# Fitting a nanobody to a patch of charges and prolines

A surface that mixes charged side chains with prolines and other nonpolar groups poses an awkward problem. A binder has to cover the greasy parts closely, yet any charge it shields from water needs a new partner. The target here, an SRPBCC domain-containing protein from Nocardioides, offered such a site across several strands, a loop and a helix.

Target sequence: MIELAHRAKKLPPPPHVVFESLAEPRRTGGRPWLFLEPDEVDPRVLVAEPPERVVWSSLWPSRPDDEIHFAVLPHENETRLVFTHLSPLPLPDDPTLRHLRRRINVLLWADLRESYDA

Starting nanobody: QVQLQESGGGLVQAGGSLRLSCAASGTTSSIYVMGWYRQAPGKEREFVATITREGRAYYADSVKGRFTISRDNAKNTVYLQMNSLKPEDTAVYYCAVRLESKSPDTLSPRYWGQGTQVTVSS

Modelled complex:
């Protein structure tokens, strides 16, 4: 598989909280955050190794064998979340690649992060 | 490099108990996560329990309330106390560890033990 995107940023909660959000993104009791576009589907959690590793299936029906790999790393009392978007397909054209990257970045660094606000 | 020595498996009747142990050696690095996975014949390896260096434990739903994981950081040893065992718990149990990564933004590889057989008879 080839890498389409890779990014790491800090999130406020400790690793176990971020892991739970990624392993059960639709669970009740938390603030909803997985806000998908009409052309996207809920991921399946292909791998869940608490607290440090989660793998999602693709969000896009047109790319059904893509995977989003998460490393949930401790950073002091917070989390450094790393994602890697992997695909068995060749690199798409630039507009498509920018769209895929933007969508993951919005879901994690805006929607997920804001779900942790008091 | 990292060597994992498992012990404590065996044959036990349903309702019984076993305690698994796994000692890690061959590393000077801190061990981030230690835990247990299991594989029954014809099935994929599945998560059982993990514990962080700080003592936070995680359990599969199928074992919550019956299994207890603990860790001795001074000995780099993880334990799994398995109570109220069921025939469905029959599997090879694998010790697994992940070291703290030397590189930023990466996970170190997971190291696996050779496995210990647990057989629960009805």
């Amino acid at each position: 598989m080839i890498e389409l995107a890779h990014r790491a940023k800090k999130l406020p909660p400790p690793p176990h909280v971020v892991f739970e959000s990624l392993a059960e993104p639709r669970r009740t009791g938390g603030r909803p955050w997985l806000f998908l576009e009409p052309d996207e589907v809920d991921p399946r959690v292909l791998v869940a190794e608490p607290p440090e590793r989660v793998v999602w299936s693709s969000l896009w029906p047109s790319r059904p064998d893509d995977e989003i790999h998460f490393a949930v790393l401790p950073h002091e009392n917070e989390t450094r979340l790393v994602f890697t978007h992997l695909s068995p397909l060749p690199l798409p054209d630039d507009p498509t690649l920018r769209h895929l990257r933007r969508r993951i970045n919005v879901l994690l660094w805006a929607d997920l992060r804001e779900s942790y606000d008091a | 490099q990292v060597q994992l020595q498992e012990s404590g498996g065996g044959l036990v009747q349903a309702g019984g108990s076993l305690r698994l142990s796994c000692a890690a050696s061959g590393t000077t690095s801190s061990i981030y996560v230690m835990g247990w996975y299991r594989q029954a014949p014809g099935k994929e390896r599945e998560f059982v329990a993990t514990i962080t260096r700080e003592g936070r434990a995680y359990y599969a739903d199928s074992v919550k309330g019956r299994f207890t994981i603990s860790r001795d950081n001074a000995k780099n040893t993880v334990y799994l106390q398995m109570n109220s065992l069921k025939p469905e718990d029959t599997a090879v149990y694998y010790c697994a560890v992940r070291l703290e990564s030397k590189s930023p933004d990466t996970l170190s590889p997971r190291y696996w033990g050779q496995g210990t057989q647990v057989t629960v008879s009805s």

Residues are numbered sequentially along each chain, not by an antibody scheme. All structures and effects on binding were computed, not measured, and reflect how a structure prediction model judged the interface.

In the starting model, the nanobody's V33, F47, T50, T52 and Y58 gathered around the target's loop prolines, P50 and P51, while its R56 reached the target's H16. CDR3 met the neighboring strands through R98, D105, L107 and R110. A script chose the replacements, and each mutant was built on and compared with the current lead, initially this design.

## 1. V33Y + D105E

The nanobody's V33, in CDR1, rested on the target's P51, while D105, in CDR3, formed a salt bridge with the target's R80 and touched V82. Enlarging both gave a poorer predicted binder, and the starting design stayed. The model could not place the mutant reliably, so neither replacement could be singled out.

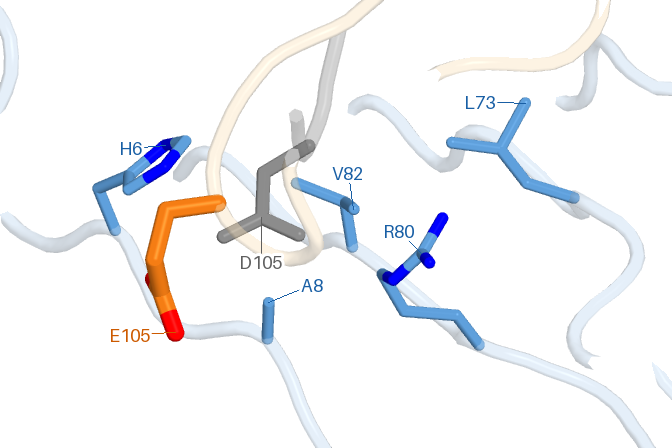
D105E near the target's A8, L73, R80 and V82, with the old side chain in gray, the new one in orange and target residues in blue. Each close-up shows one of several predicted models, with close polar atoms joined by dashes; the description keeps to bonds found in a majority of the models.

## 2. Y58F + S103I

Y58, in CDR2, lay against the target's H16, P50 and P51, whereas S103, in CDR3, had no lasting contact. The modelled interface improved, and this mutant became the current lead.

F58 kept the tyrosine's partners, and I103 found no steady partner. Elsewhere, the nanobody's Y32 gained a hydrogen bond to the backbone of the target's V72, and its R98 no longer sat near the target's like-charged R53. The hydroxyl at position 58 appeared dispensable, though either replacement could have produced the gain.

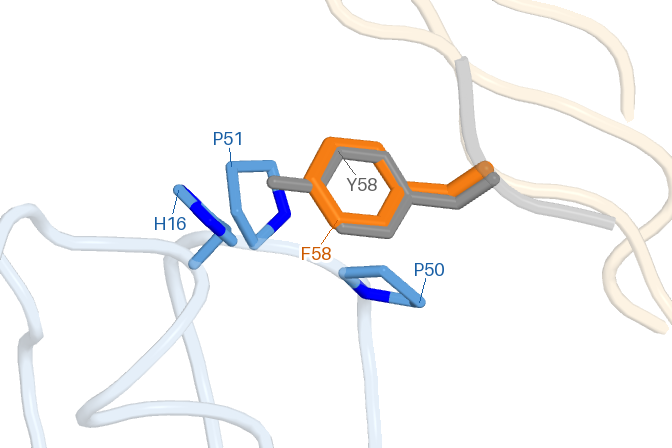
Y58F beside the target's H16, P50 and P51.

## 3. R56Y

R56, in CDR2, leaned on the target's H16 and hydrogen-bonded to it. With tyrosine there, the design ranked worse and was set aside.

The nanobody shifted, and Y56 met the target's E76 and N77 instead. Contacts appeared elsewhere, including F58 with the target's P14, but CDR1 lost contacts with the target's P51, E52 and V72. Arginine may have helped hold the earlier orientation.

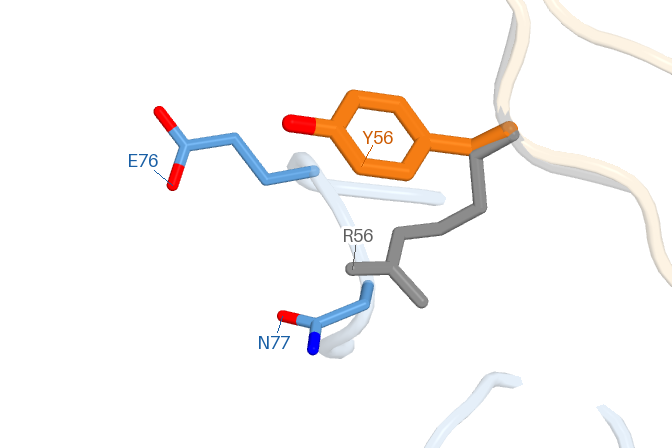
R56Y with the target's E76 and N77, the old binder superimposed on the new pose.

## 4. L107T

L107, in CDR3, nestled among the target's E52, R53, A71 and L73. Changing it to threonine caused a large predicted loss and left no dependable pose. Shorter and more polar, threonine probably could not cover A71, L73 and the hydrocarbon stems of their charged neighbors as leucine had.

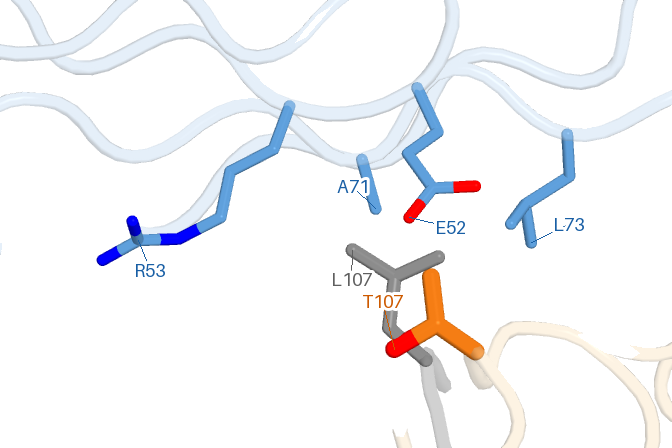
L107T among the target's E52, R53, A71 and L73.

## 5. F58L

Leucine replaced the nanobody ring that covered the target's H16, P50 and P51. The mutant came out far behind in the prediction, with its placement uncertain. Being hydrophobic was apparently not enough: a flat aromatic face stacks well against proline and histidine rings, which a branched chain imitates poorly.

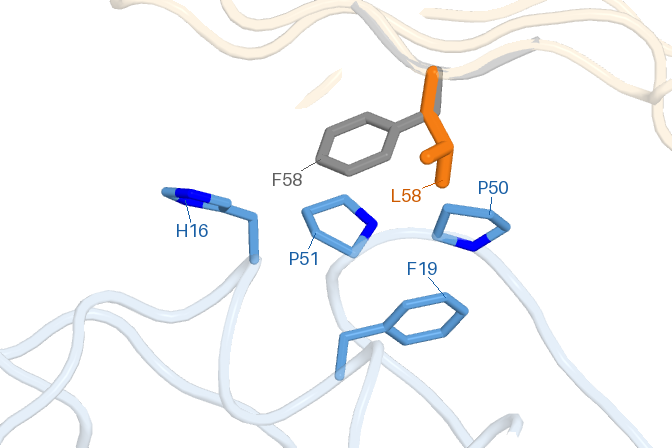
F58L overlaid on the earlier pose, near the target's H16, F19, P50 and P51.

## 6. T52A + L107V

Both replacements trimmed side chains. T52, in CDR2, had touched the target's P51, and L107 had reached the target's patch around A71 and L73. The pair ranked far worse, and the model settled on no clear arrangement. Lost packing was a plausible cause at either position.

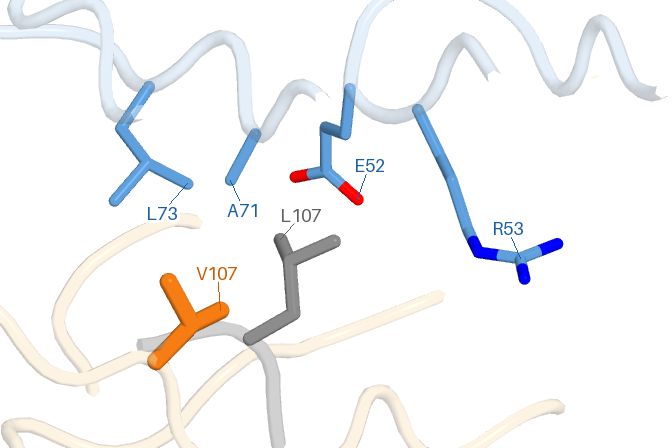
L107V with the target's E52, R53, A71 and L73.

## 7. R98F + L107R

R98, in CDR3, formed salt bridges with the target's E49 and E52, and L107 sat against the target's E52, R53, A71 and L73. The modelled interface deteriorated sharply, leaving no trustworthy contacts to read. Phenylalanine could not pair with the glutamates, and the new arginine may have put positive charge too near the target's R53. Either might have been enough.

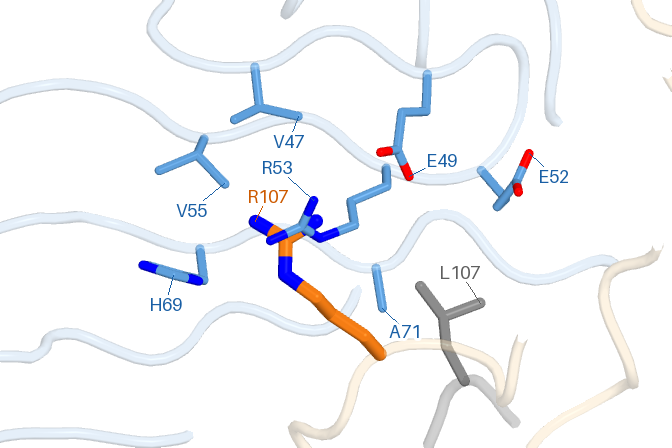
L107R placed on the earlier pose, amid target residues including E49, E52, R53 and A71.

## 8. L107F

Here the nanobody leucine beside the target's A71 and L73 became a larger, aromatic residue. The result was a far poorer predicted binder that could not be docked with confidence. Taken with L107T, this suggested that the spot selected for size and shape as well as greasiness.

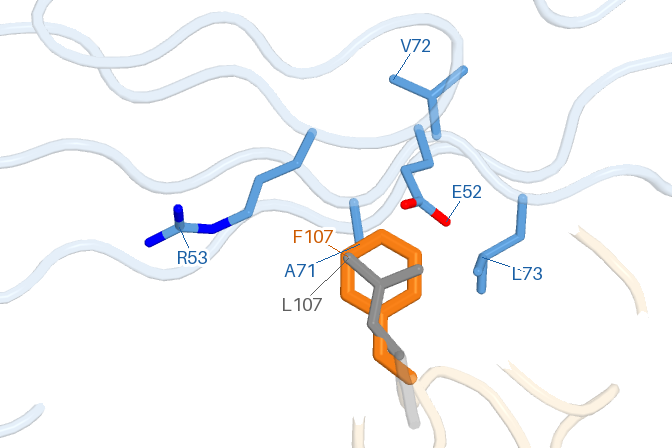
L107F next to the target's E52, R53, A71, V72 and L73.

## 9. F58D

Aspartate took the place of the nanobody's F58, which had contacted the target's H16, P50 and P51. A large predicted loss followed, with no reliable pose. As with leucine, the ring was gone, and burying a carboxylate against prolines would probably add a further cost.

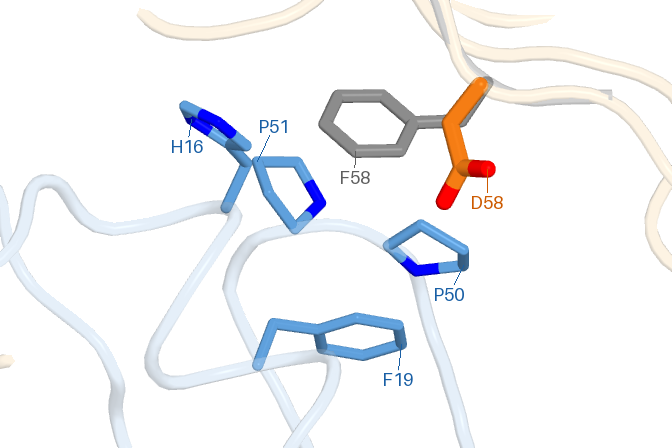
F58D set onto the earlier pose, with the target's H16, F19, P50 and P51.

## 10. R56K

This replacement kept the positive charge of R56, the nanobody residue that touched and hydrogen-bonded to the target's H16. It came out behind in the prediction. K56 still lay against H16, but the hydrogen bond was missing. Since tyrosine had also fallen short, arginine's reach and flat, hydrogen-donating tip probably offered something beyond charge or bulk.

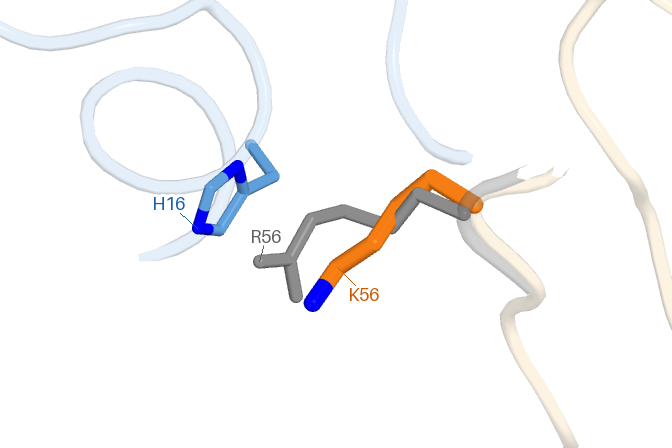
R56K beside the target's H16.

## 11. Y32L + L107G

Y32, in CDR1, touched the target's E52 and P74 and bonded to the V72 backbone, while L107 covered the patch around the target's A71. This mutant ranked far worse, and its binding geometry was unresolved. Removing the side chain at 107 could have explained that alone, so little could be learned about L32.

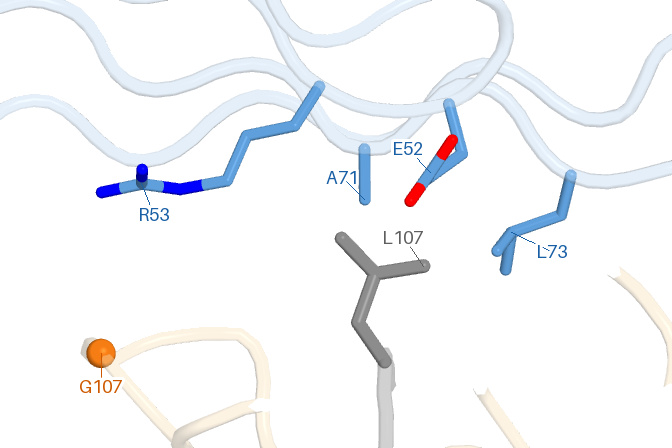
L107G mapped onto the earlier pose, with the target's E52, R53, A71 and L73.

## 12. T52G + F58L

Both CDR2 residues had rested on the target's P51, with F58 also meeting H16 and P50. The modelled interface deteriorated greatly, and no convincing pose emerged. F58L had already caused a large predicted loss on its own, which left the effect of glycine unknown.

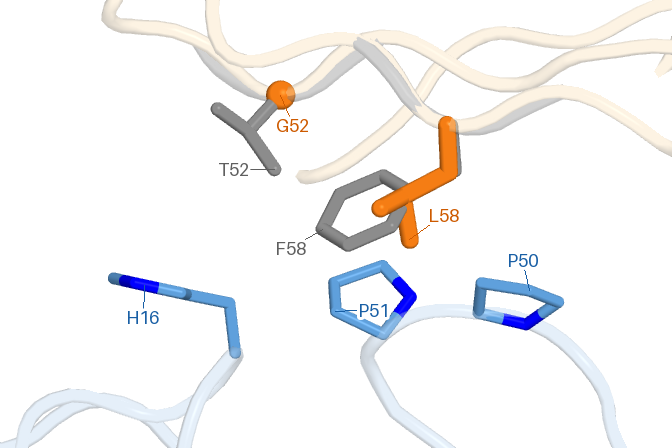
F58L and T52G superimposed on the earlier pose, near the target's H16, P50 and P51.

## 13. S29G + Y32N

In CDR1, S29 had no persistent contact, while Y32 engaged the target's E52, P74 and V72 backbone. The pair came out ahead in the prediction and joined Y58F + S103I in the current lead.

N32 only grazed the target's E52, which the nanobody's V33 now touched. D105 lost a contact with the target's A8, and R110 lost its salt bridge to E52. These changes did not explain the gain. Glycine and asparagine both tolerate unusual backbone angles and may have eased the loop, but neither was tested alone.

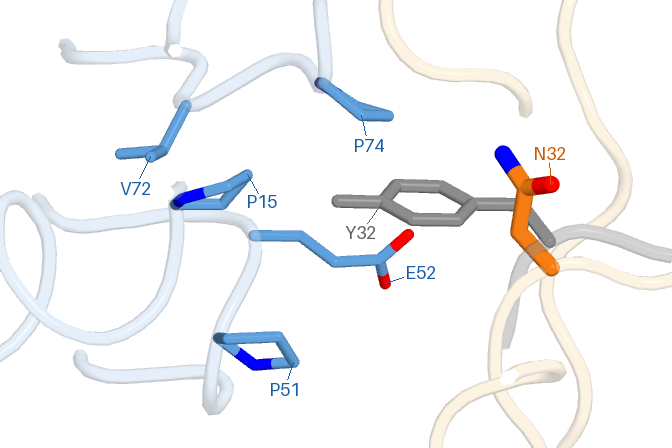
Y32N with the target's P15, P51, E52, V72 and P74.

## 14. R56G + L107A

These replacements cut back the nanobody's R56, beside the target's H16, and its L107, beside the target's A71 and L73. The mutant was a much poorer predicted binder, with no well-defined pose. Both positions had been sensitive to single replacements, so both may have contributed.

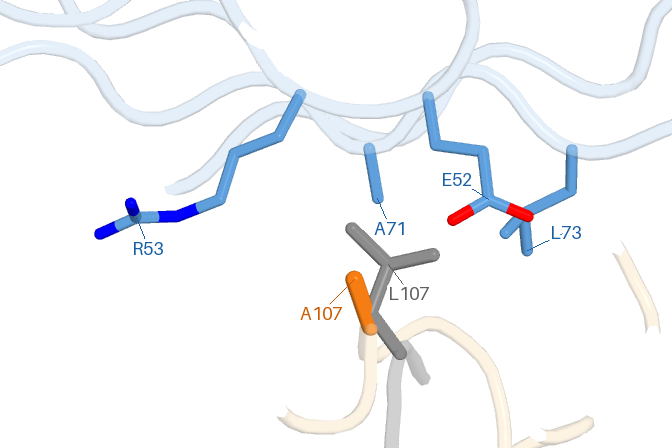
L107A among the target's E52, R53, A71 and L73.

## 15. T52P + R98I

The nanobody's T52 touched the target's P51, and its R98 paired with the target's E49 and E52. Replacing them brought a large predicted loss and an uncertain placement. Isoleucine could not form the salt bridges, and proline may have distorted CDR2, but the two effects could not be separated.

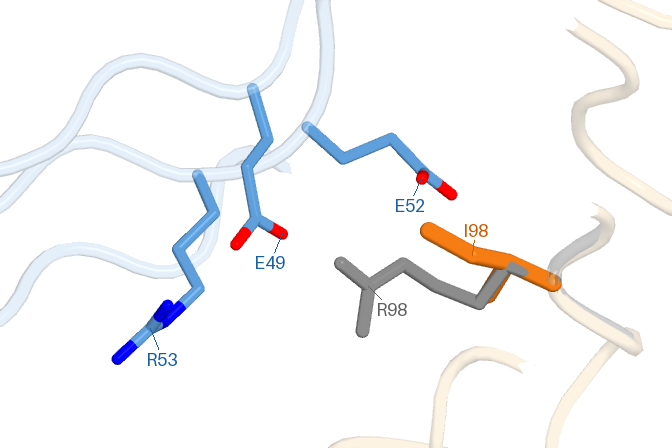
R98I overlaid on the earlier pose, with the target's E49, E52 and R53.

## 16. R110Y

In the current lead, R110 of CDR3 lay against the target's E49 and formed a salt bridge with it. The tyrosine mutant ranked better and was kept.

Y110 still rested on E49, while the nanobody's R98 retained its salt bridges but lost its close packing against the target's E52. Perhaps R98 already supplied enough countercharge, leaving a neutral ring well suited to covering E49. The contacts alone did not settle the reason.

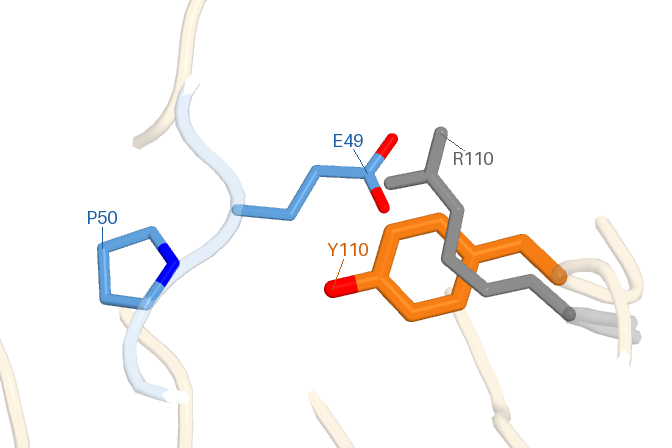
R110Y beside the target's E49 and P50.

## What this target wants from a binder

The best design carried S29G + Y32N + Y58F + S103I + R110Y. It ranked far better than the start, and its interface was predicted with confidence.

Final sequence: QVQLQESGGGLVQAGGSLRLSCAASGTTGSINVMGWYRQAPGKEREFVATITREGRAFYADSVKGRFTISRDNAKNTVYLQMNSLKPEDTAVYYCAVRLESKIPDTLSPYYWGQGTQVTVSS

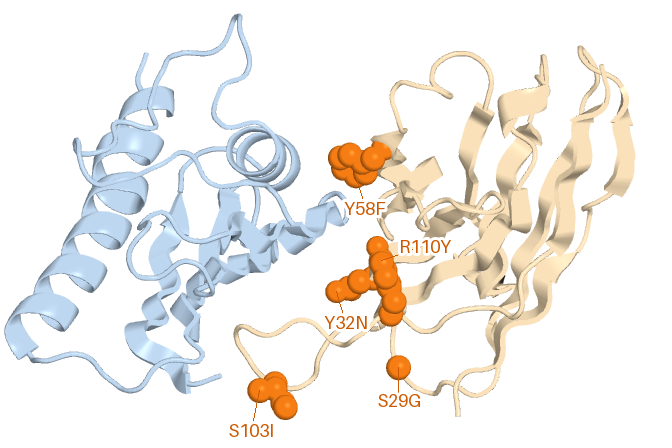
The whole final complex, with the target in pale blue, the binder in pale orange and side chains that differ from the start as orange spheres.

Most clearly, the predictions favored an aromatic ring at nanobody position 58, over the target's H16, P50 and P51, and leucine at 107, among the target's E52, R53, A71 and L73. Arginine was preferred at 56, beside the target's H16, although the final model showed packing there without the earlier hydrogen bond.

The target's charges were met by R98, paired with E49 and E52, and by D105, paired with R80. Around the target's prolines, F47 and T52 supplied packing and T50 hydrogen-bonded to the P50 backbone. None of these nanobody residues was changed alone, so their individual importance was less certain.

There was room for change in CDR1, where the ring at 32 proved dispensable alongside S29G, and at 110, where tyrosine outranked a salt-bridging arginine. The predictions argued against giving up the ring at 58, treating lysine as equivalent to arginine at 56, or putting a smaller, bulkier or more polar side chain at 107.